# Nanobody mutations against Defective in cullin neddylation protein

The target was Defective in cullin neddylation protein from Xylariales.

Target sequence: MPPSTSQKALIDHFVARTGTDRKRAERLLKAAGWDLEASLRSNYPHSAGPSESSLKAQFESLRTSEDSADTMGADSTMSYLQQLGVSLDDASMFLGLQVLQAEKIGELSKERFVKSWKEANVEGDVTHQKNYIANKLRLMSTDPKIFRDVYRHAFVLGKEGEARAVTLEMAETFWQILFAAPGRPWVGSQTGINWLEQWLAFLTEKWTRTVSKDMWNQTYEFATKSIEDESLSFWSEDGAWPGVIDQFVAWYNEKRSATGAMEVDS

Starting nanobody sequence: EVQLVESGGGLVQPGRSLTLSCAASGFTFEYTAMGWYRQAPGKQRELVAAIYKKEIDYADSVKGRFTISRDNAKNSIYLQMNSLRPEDTALYYCARMLSLNNTELPVWGQGTQVTVSS

Predicted structure:
Amino acid sequence: MPPSTSQKALIDHFVARTGTDRKRAERLLKAAGWDLEASLRSNYPHSAGPSESSLKAQFESLRTSEDSADTMGADSTMSYLQQLGVSLDDASMFLGLQVLQAEKIGELSKERFVKSWKEANVEGDVTHQKNYIANKLRLMSTDPKIFRDVYRHAFVLGKEGEARAVTLEMAETFWQILFAAPGRPWVGSQTGINWLEQWLAFLTEKWTRTVSKDMWNQTYEFATKSIEDESLSFWSEDGAWPGVIDQFVAWYNEKRSATGAMEVDS
Amino acid sequence: EVQLVESGGGLVQPGRSLTLSCAASGFTFEYTAMGWYRQAPGKQRELVAAIYKKEIDYADSVKGRFTISRDNAKNSIYLQMNSLRPEDTALYYCARMLSLNNTELPVWGQGTQVTVSS
Repeated sequence: MPPSTSQKALIDHFVARTGTDRKRAERLLKAAGWDLEASLRSNYPHSAGPSESSLKAQFESLRTSEDSADTMGADSTMSYLQQLGVSLDDASMFLGLQVLQAEKIGELSKERFVKSWKEANVEGDVTHQKNYIANKLRLMSTDPKIFRDVYRHAFVLGKEGEARAVTLEMAETFWQILFAAPGRPWVGSQTGINWLEQWLAFLTEKWTRTVSKDMWNQTYEFATKSIEDESLSFWSEDGAWPGVIDQFVAWYNEKRSATGAMEVDS
Repeated sequence: EVQLVESGGGLVQPGRSLTLSCAASGFTFEYTAMGWYRQAPGKQRELVAAIYKKEIDYADSVKGRFTISRDNAKNSIYLQMNSLRPEDTALYYCARMLSLNNTELPVWGQGTQVTVSS
């Protein structure tokens, strides 16, 4: 009998984790009653993911009496992040929180802890977890997808309660952390324009509203392009940029014209 | 790297005044929330005062006696402590904060000791 749609998905997963051919994967899965994890454990033990029970036990060892039953609070979360080798004062903190799928600064649920390490396929011990984080941190400097995911997740961390926006104060703090090493400095590649400083100055002068998800995401896209093109030739008033970006470009161009020192054009 | 260096602590008599200073580096100081925390022996660390741009918040126990200020040109914050009491005795820390409303995960300096006794 040919495998079902769900059985084909198990074959694909087995092949991806082991590198064996599909016929061998199907045979081994059939022999294990289509139990993917049991089949991997028996035949390819180095490809098996961490046990859920070992992750739950690890979480309990990290949680303190001051924490609720299913959640690490700020002190426990901070201690764990430091054990993972991230710094609490730079973008590596945001990388750690993104890997852990944290929903709030200073809080980590058991559900997210277990889910995140199972998805990462990392054993339930700090040594393996620290190595995983260190490797991902190293790759963040060269893989724009890793940094973009960290940047976008930071919006989730900055929301308060059921709010759909981040306060300007929180967003400015997060931008300063994310747009500096080991994140991505928001500095022009041609003459070294300090775009982050210009952006923060603009917001201080012209912006009093909260930061929406769209504004947050589009600031990343604008920053990426402005690093490579200090003339901002990629921007137009008719483009699909949010109004705050249009206002920033107008503000910057007016400031540049007023000083009479502008030599950067595309 | 964030660096925070506190100074100005010492031994003073009750009723006297003291000014603490904190020099900061490693971040864009002007746009960052900053604060003073203190930890007395046997107590938890507590927020004393916080400042973000022109917004300031004080703990109730120090309102009217302590004043936080900042000097963006010197990348520094200050705590002017007037009418000091023995219960103000503590190790005082300068902190970079995520926001005035978020006291989770601050970055600390090493602290400066203030002792108020006769």

All structures and binding outcomes described here were computed, and none was measured.

## L105H

The binder's L105, in CDR3, lay against target M78 and I105. With L105H, the modelled complex seemed just as tightly bound, and the starting design remained the parent sequence.

Histidine kept both contacts and also reached target A74 and G106, while binder L98 lost its contact with target I105. The site apparently had room for a ring, but the wider coverage may have been offset by that loss or by the cost of burying a polar side chain.

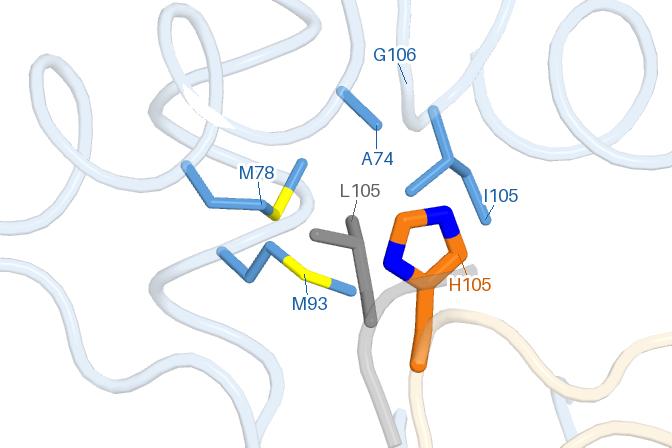
L105H is shown with target A74, M78, M93, I105 and G106, with the old side chain in gray, the new one in orange and target residues in blue. Here and below, any dashes link polar atoms that lie close in one sampled model; a bond that most other predictions lack is treated as absent in the text.

## T32H/V107N

In the binder, T32 of CDR1 hydrogen-bonded to target Q176, and V107 of CDR3 rested against target D89. Predicted binding by the T32H/V107N mutant trailed that of the parent sequence, and both mutations were dropped.

The mutant could not be placed reliably on the target, so its contacts were unknown. Histidine may have been too bulky to reproduce threonine's hydrogen bond, or asparagine may have fitted less well than valine. The two effects could not be separated.

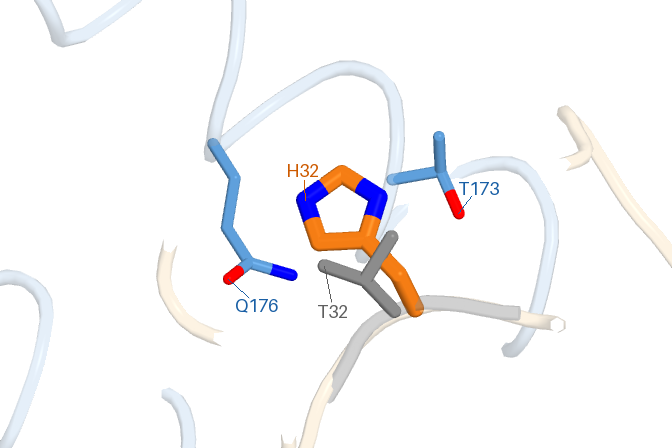
T32H is shown with target T173 and Q176.

## L98N

The side chain of binder L98, in CDR3, sat against target I105 and F174, while a backbone hydrogen bond linked it to target T173. The L98N mutation worsened predicted binding by a wide margin, so leucine stayed.

No dependable bound arrangement emerged. Asparagine is close to leucine in size but ends in a polar amide, which probably suited these hydrophobic neighbours poorly, as their side chains offer nothing to replace its hydrogen bonds with water.

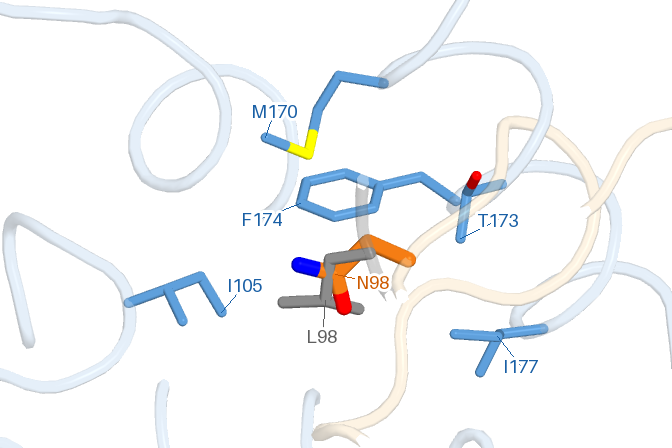
L98N is overlaid on the parent sequence's pose, with target I105, M170, T173, F174 and I177.

## S99F

Binder S99, next along CDR3, touched target E169. Once S99F was made, the binder was expected to grip the target more loosely than the parent sequence did, and serine was retained.

The mutant's position on the target was too uncertain to show why. One plausible reading was that a large, nonpolar ring could not settle beside the charged glutamate in a space that had suited serine.

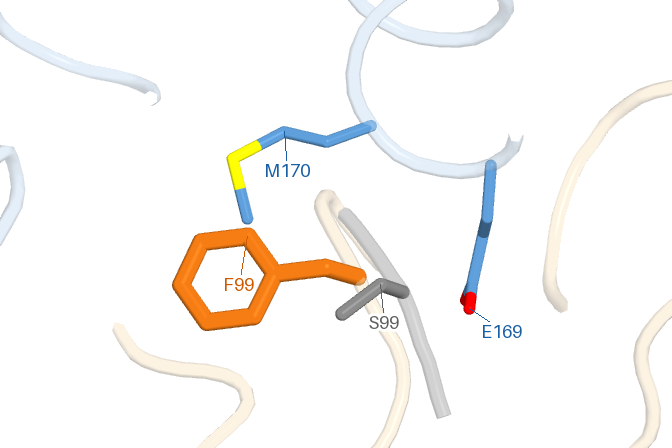
S99F is shown with target E169 and M170.

## T28L

The binder's T28, in CDR1, met the target through a backbone hydrogen bond to Q176. When T28L went ahead, the parent sequence was outperformed in predicted binding, and the mutant took its place.

Leucine preserved the backbone bond and added side-chain packing against target Q176 and L196. The gain likely came from a longer, nonpolar side chain covering helical surface that threonine had not reached.

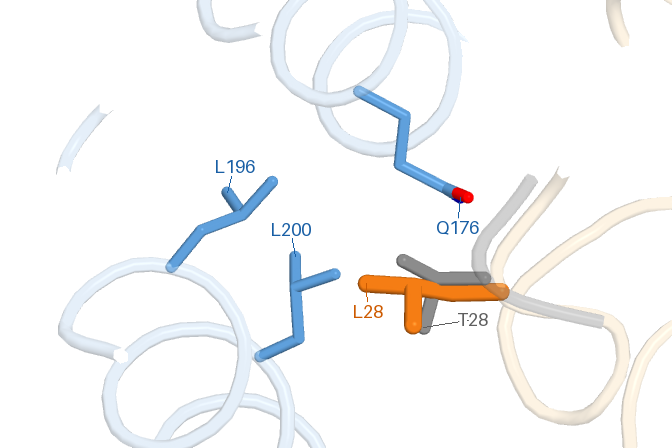
T28L is shown with target Q176, L196 and L200.

## L100R

Binder L100, in CDR3, leaned on target E169 and shared a backbone hydrogen bond with it. The L100R mutant's computed grip on the target was far tighter than before, so L100R joined T28L in the parent sequence.

Arginine kept both interactions and added a salt bridge to target E169. Binder A33 also came into contact with that glutamate, and the like-charged binder E55 no longer lay close to it, although binder L105 lost a contact with target G106. Better charge matching was the likely explanation: arginine's long stem can pack much as leucine does, while its positive tip pairs with the acid.

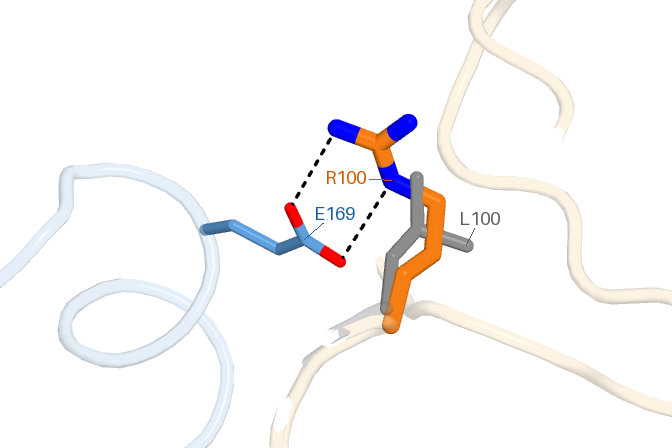
L100R is shown with target E169.

## N101Y/E104A

Within the binder's CDR3, N101 had no consistent contact with the target, and E104 lay against target I105. With N101Y/E104A, the predicted complex seemed as tightly bound as before, and the parent sequence was left unchanged.

Tyrosine likewise found no lasting partner, and alanine still touched target I105. Unless the two mutations cancelled each other, this suggested that binder position 101 contributed little and that position 104 did not need its charge.

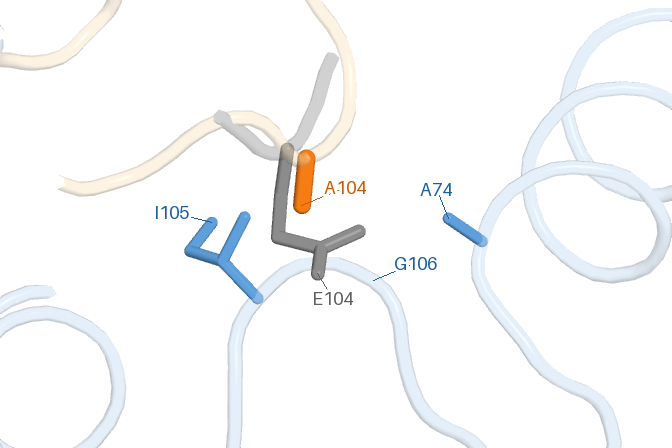
E104A is shown with target A74, I105 and G106.

## L98V

Binder L98 still contacted target I105 and F174 and held its backbone hydrogen bond to target T173. L98V sharply worsened modelled binding and was not carried forward.

The mutant yielded no trustworthy placement on the target. Valine is hydrophobic, but it is shorter than leucine and branches closer to the backbone. Taken with L98N, this implied that the position needed leucine's reach and shape as well as its nonpolar character.

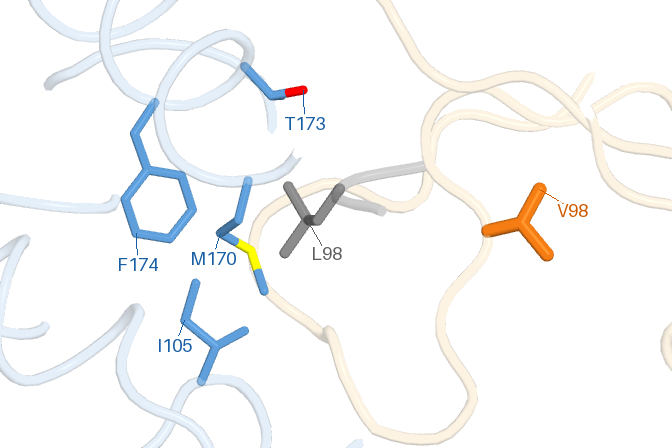
L98V is overlaid on the parent sequence's pose, with target I105, M170, T173 and F174.

## E104A/L105F

Binder E104 touched target I105, and the neighbouring binder L105 touched target M78 and I105. Predicted binding by the E104A/L105F mutant surpassed that of the parent sequence, and both mutations were kept alongside T28L and L100R.

Alanine only grazed target A74, I105 and G106, whereas phenylalanine nestled among target A74, T77, M78, L81, M93, I105 and G106. Fuller occupation of this largely hydrophobic pocket was a plausible reason, consistent with the more polar histidine ring having brought no gain. However, neither mutation was tested alone, so the improvement belonged to the pair.

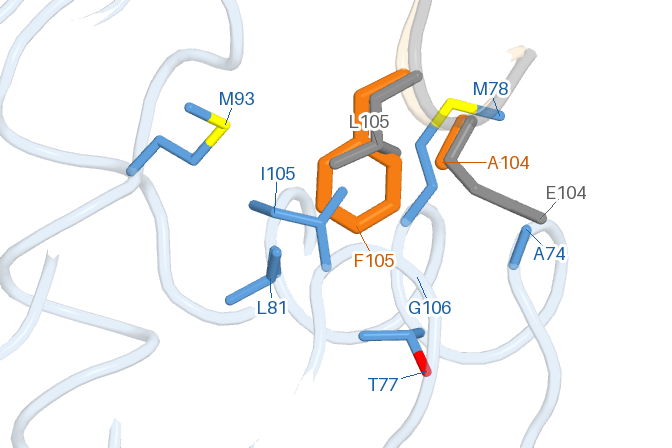
E104A/L105F is shown with target A74, T77, M78, L81, M93, I105 and G106.

## Y31W

The binder's Y31, in CDR1, rested on target L200 and A201. Once Y31W was made, the binder was predicted to grip the target about as tightly as the parent sequence did, so tyrosine stayed.

Tryptophan retained that packing, made a backbone hydrogen bond to target Q176, and hydrogen-bonded to target T204 and the backbone of target L200. These additions did not explain the level result, though new hydrogen bonds often do little more than replace bonds to water.

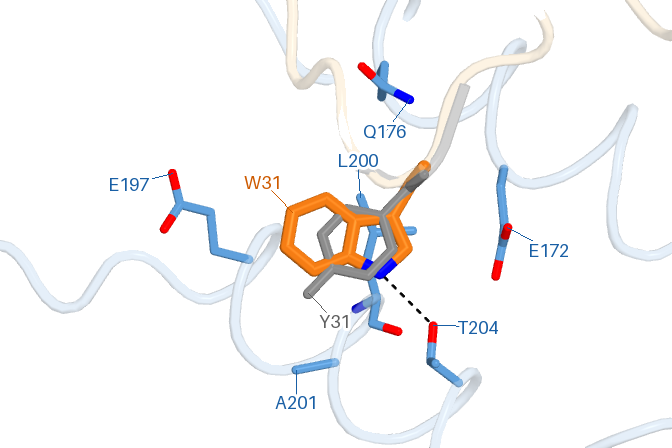
Y31W is shown with target E172, Q176, E197, L200, A201 and T204.

## R100N/A104V

Binder R100 engaged target E169 through packing, a backbone hydrogen bond and a salt bridge, while binder A104 lightly brushed target A74, I105 and G106. When R100N/A104V went ahead, the parent sequence was predicted to be the better binder, and it was retained.

Asparagine kept only the backbone bond. Binder E55 again sat near the like-charged target E169, and binder S99 lost a contact with target M170. Valine made fuller contact with target A74, I105 and G106. The loss of charge pairing was the likelier cause, given the earlier L100R result, but a penalty from valine could not be excluded.

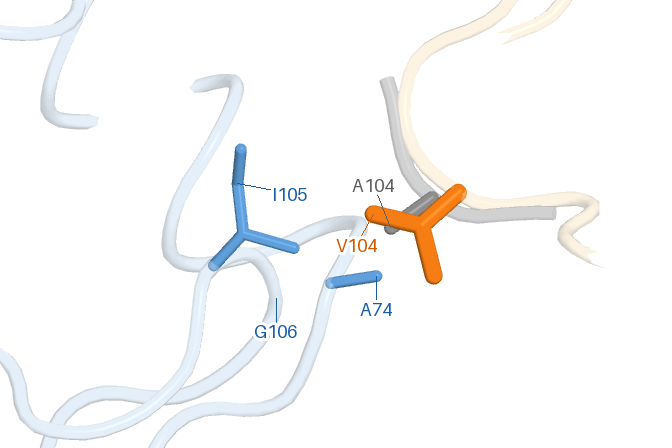
A104V is shown with target A74, I105 and G106.

## K53L/F105T

Binder K53, in CDR2, formed a salt bridge with target E172 and both touched and hydrogen-bonded to target T204. Binder F105 occupied the pocket around target M78, L81 and M93. The K53L/F105T mutant's predicted grip was far looser than before, and neither mutation was adopted.

Its bound geometry was unresolved. Leucine cannot make lysine's salt bridge or side-chain hydrogen bond, and threonine would probably leave much of the pocket empty. Either change, or both, could have been responsible.

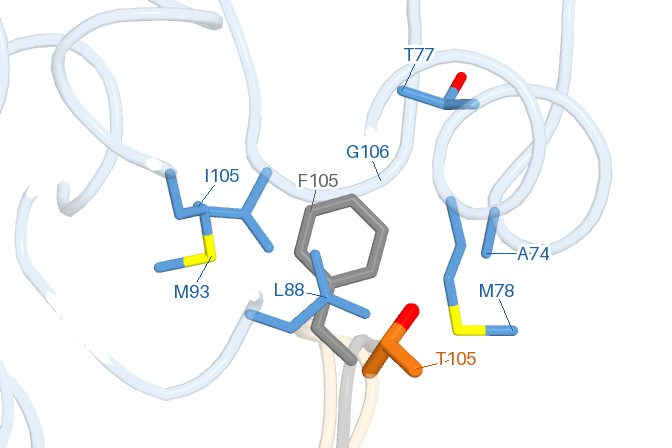
F105T is overlaid on the parent sequence's pose, with target A74, T77, M78, L88, M93, I105 and G106.

## N102M

The binder's N102, in CDR3, lay against target M170. With N102M, the computed complex seemed just as tightly bound, and the parent sequence stood.

Methionine kept that contact and extended to target I105. The added packing may have been too peripheral to matter, or may have been offset by the cost of ordering a flexible side chain.

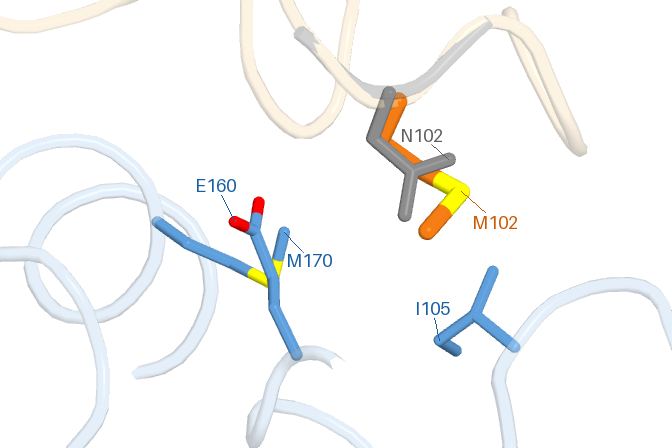
N102M is shown with target I105, E160 and M170.

## N102I

N102I replaced the same binder asparagine, beside target M170, with a branched hydrophobic residue. Modelled binding by this mutant resembled that of the parent sequence, and asparagine was kept.

Isoleucine, like methionine, touched target I105 and M170. Since a stiffer side chain did no better than a flexible one, the simpler inference was that extra nonpolar contact here was worth little.

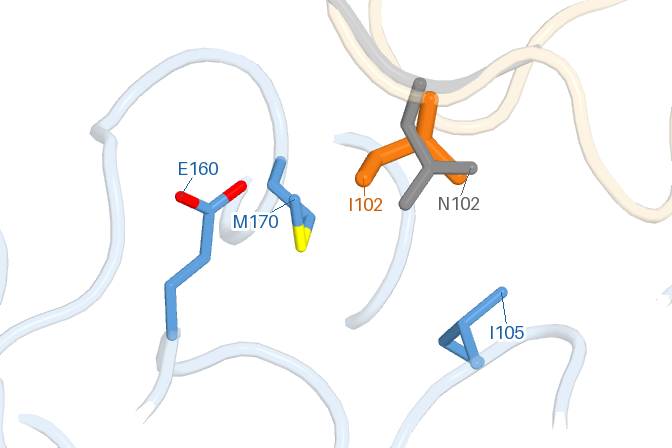
N102I is shown with target I105, E160 and M170.

## T28L/L100R/E104A/L105F

The best design in the series carried T28L/L100R/E104A/L105F. It was predicted to bind far better than the starting nanobody, and its interface was modelled with confidence.

Final sequence: EVQLVESGGGLVQPGRSLTLSCAASGFLFEYTAMGWYRQAPGKQRELVAAIYKKEIDYADSVKGRFTISRDNAKNSIYLQMNSLRPEDTALYYCARMLSRNNTAFPVWGQGTQVTVSS

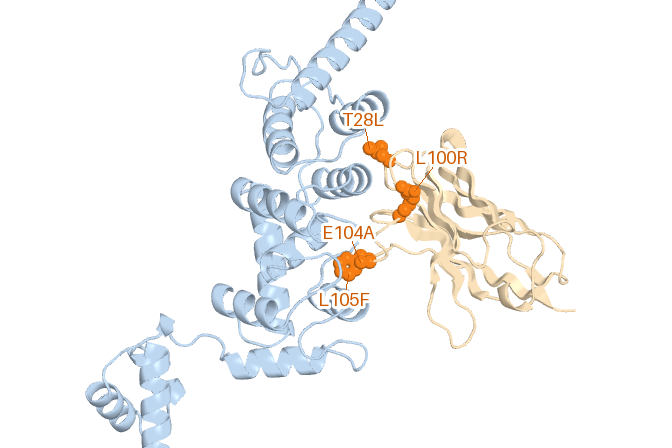
The whole T28L/L100R/E104A/L105F complex is shown with the target in pale blue, the binder in pale orange and the side chains that differ from the start as orange spheres.

The predictions favored a binder that combined well-fitted hydrophobic side chains with positive charges facing the target's glutamates. In CDR3, that meant leucine at 98 against target I105 and F174, arginine at 100 paired with target E169, and phenylalanine at 105, accompanied by alanine at 104, in the pocket around target M78, L81 and M93. In CDR1, they favored leucine at 28 against target Q176, L196 and E197, and accepted either tyrosine or tryptophan at 31. The best design also kept binder T32 bonded to target Q176, binder Y52 and K53 on target E172, and binder V2 and V107 on target D89, although none of these was mutated on its own.

The predictions argued most clearly against a polar or shorter residue at binder position 98, and also against a bulky ring at 99. They disfavored T32H/V107N, R100N/A104V and especially K53L/F105T, each as a pair. More hydrophobic side chains at binder positions 101 and 102 were tolerated but brought no predicted gain.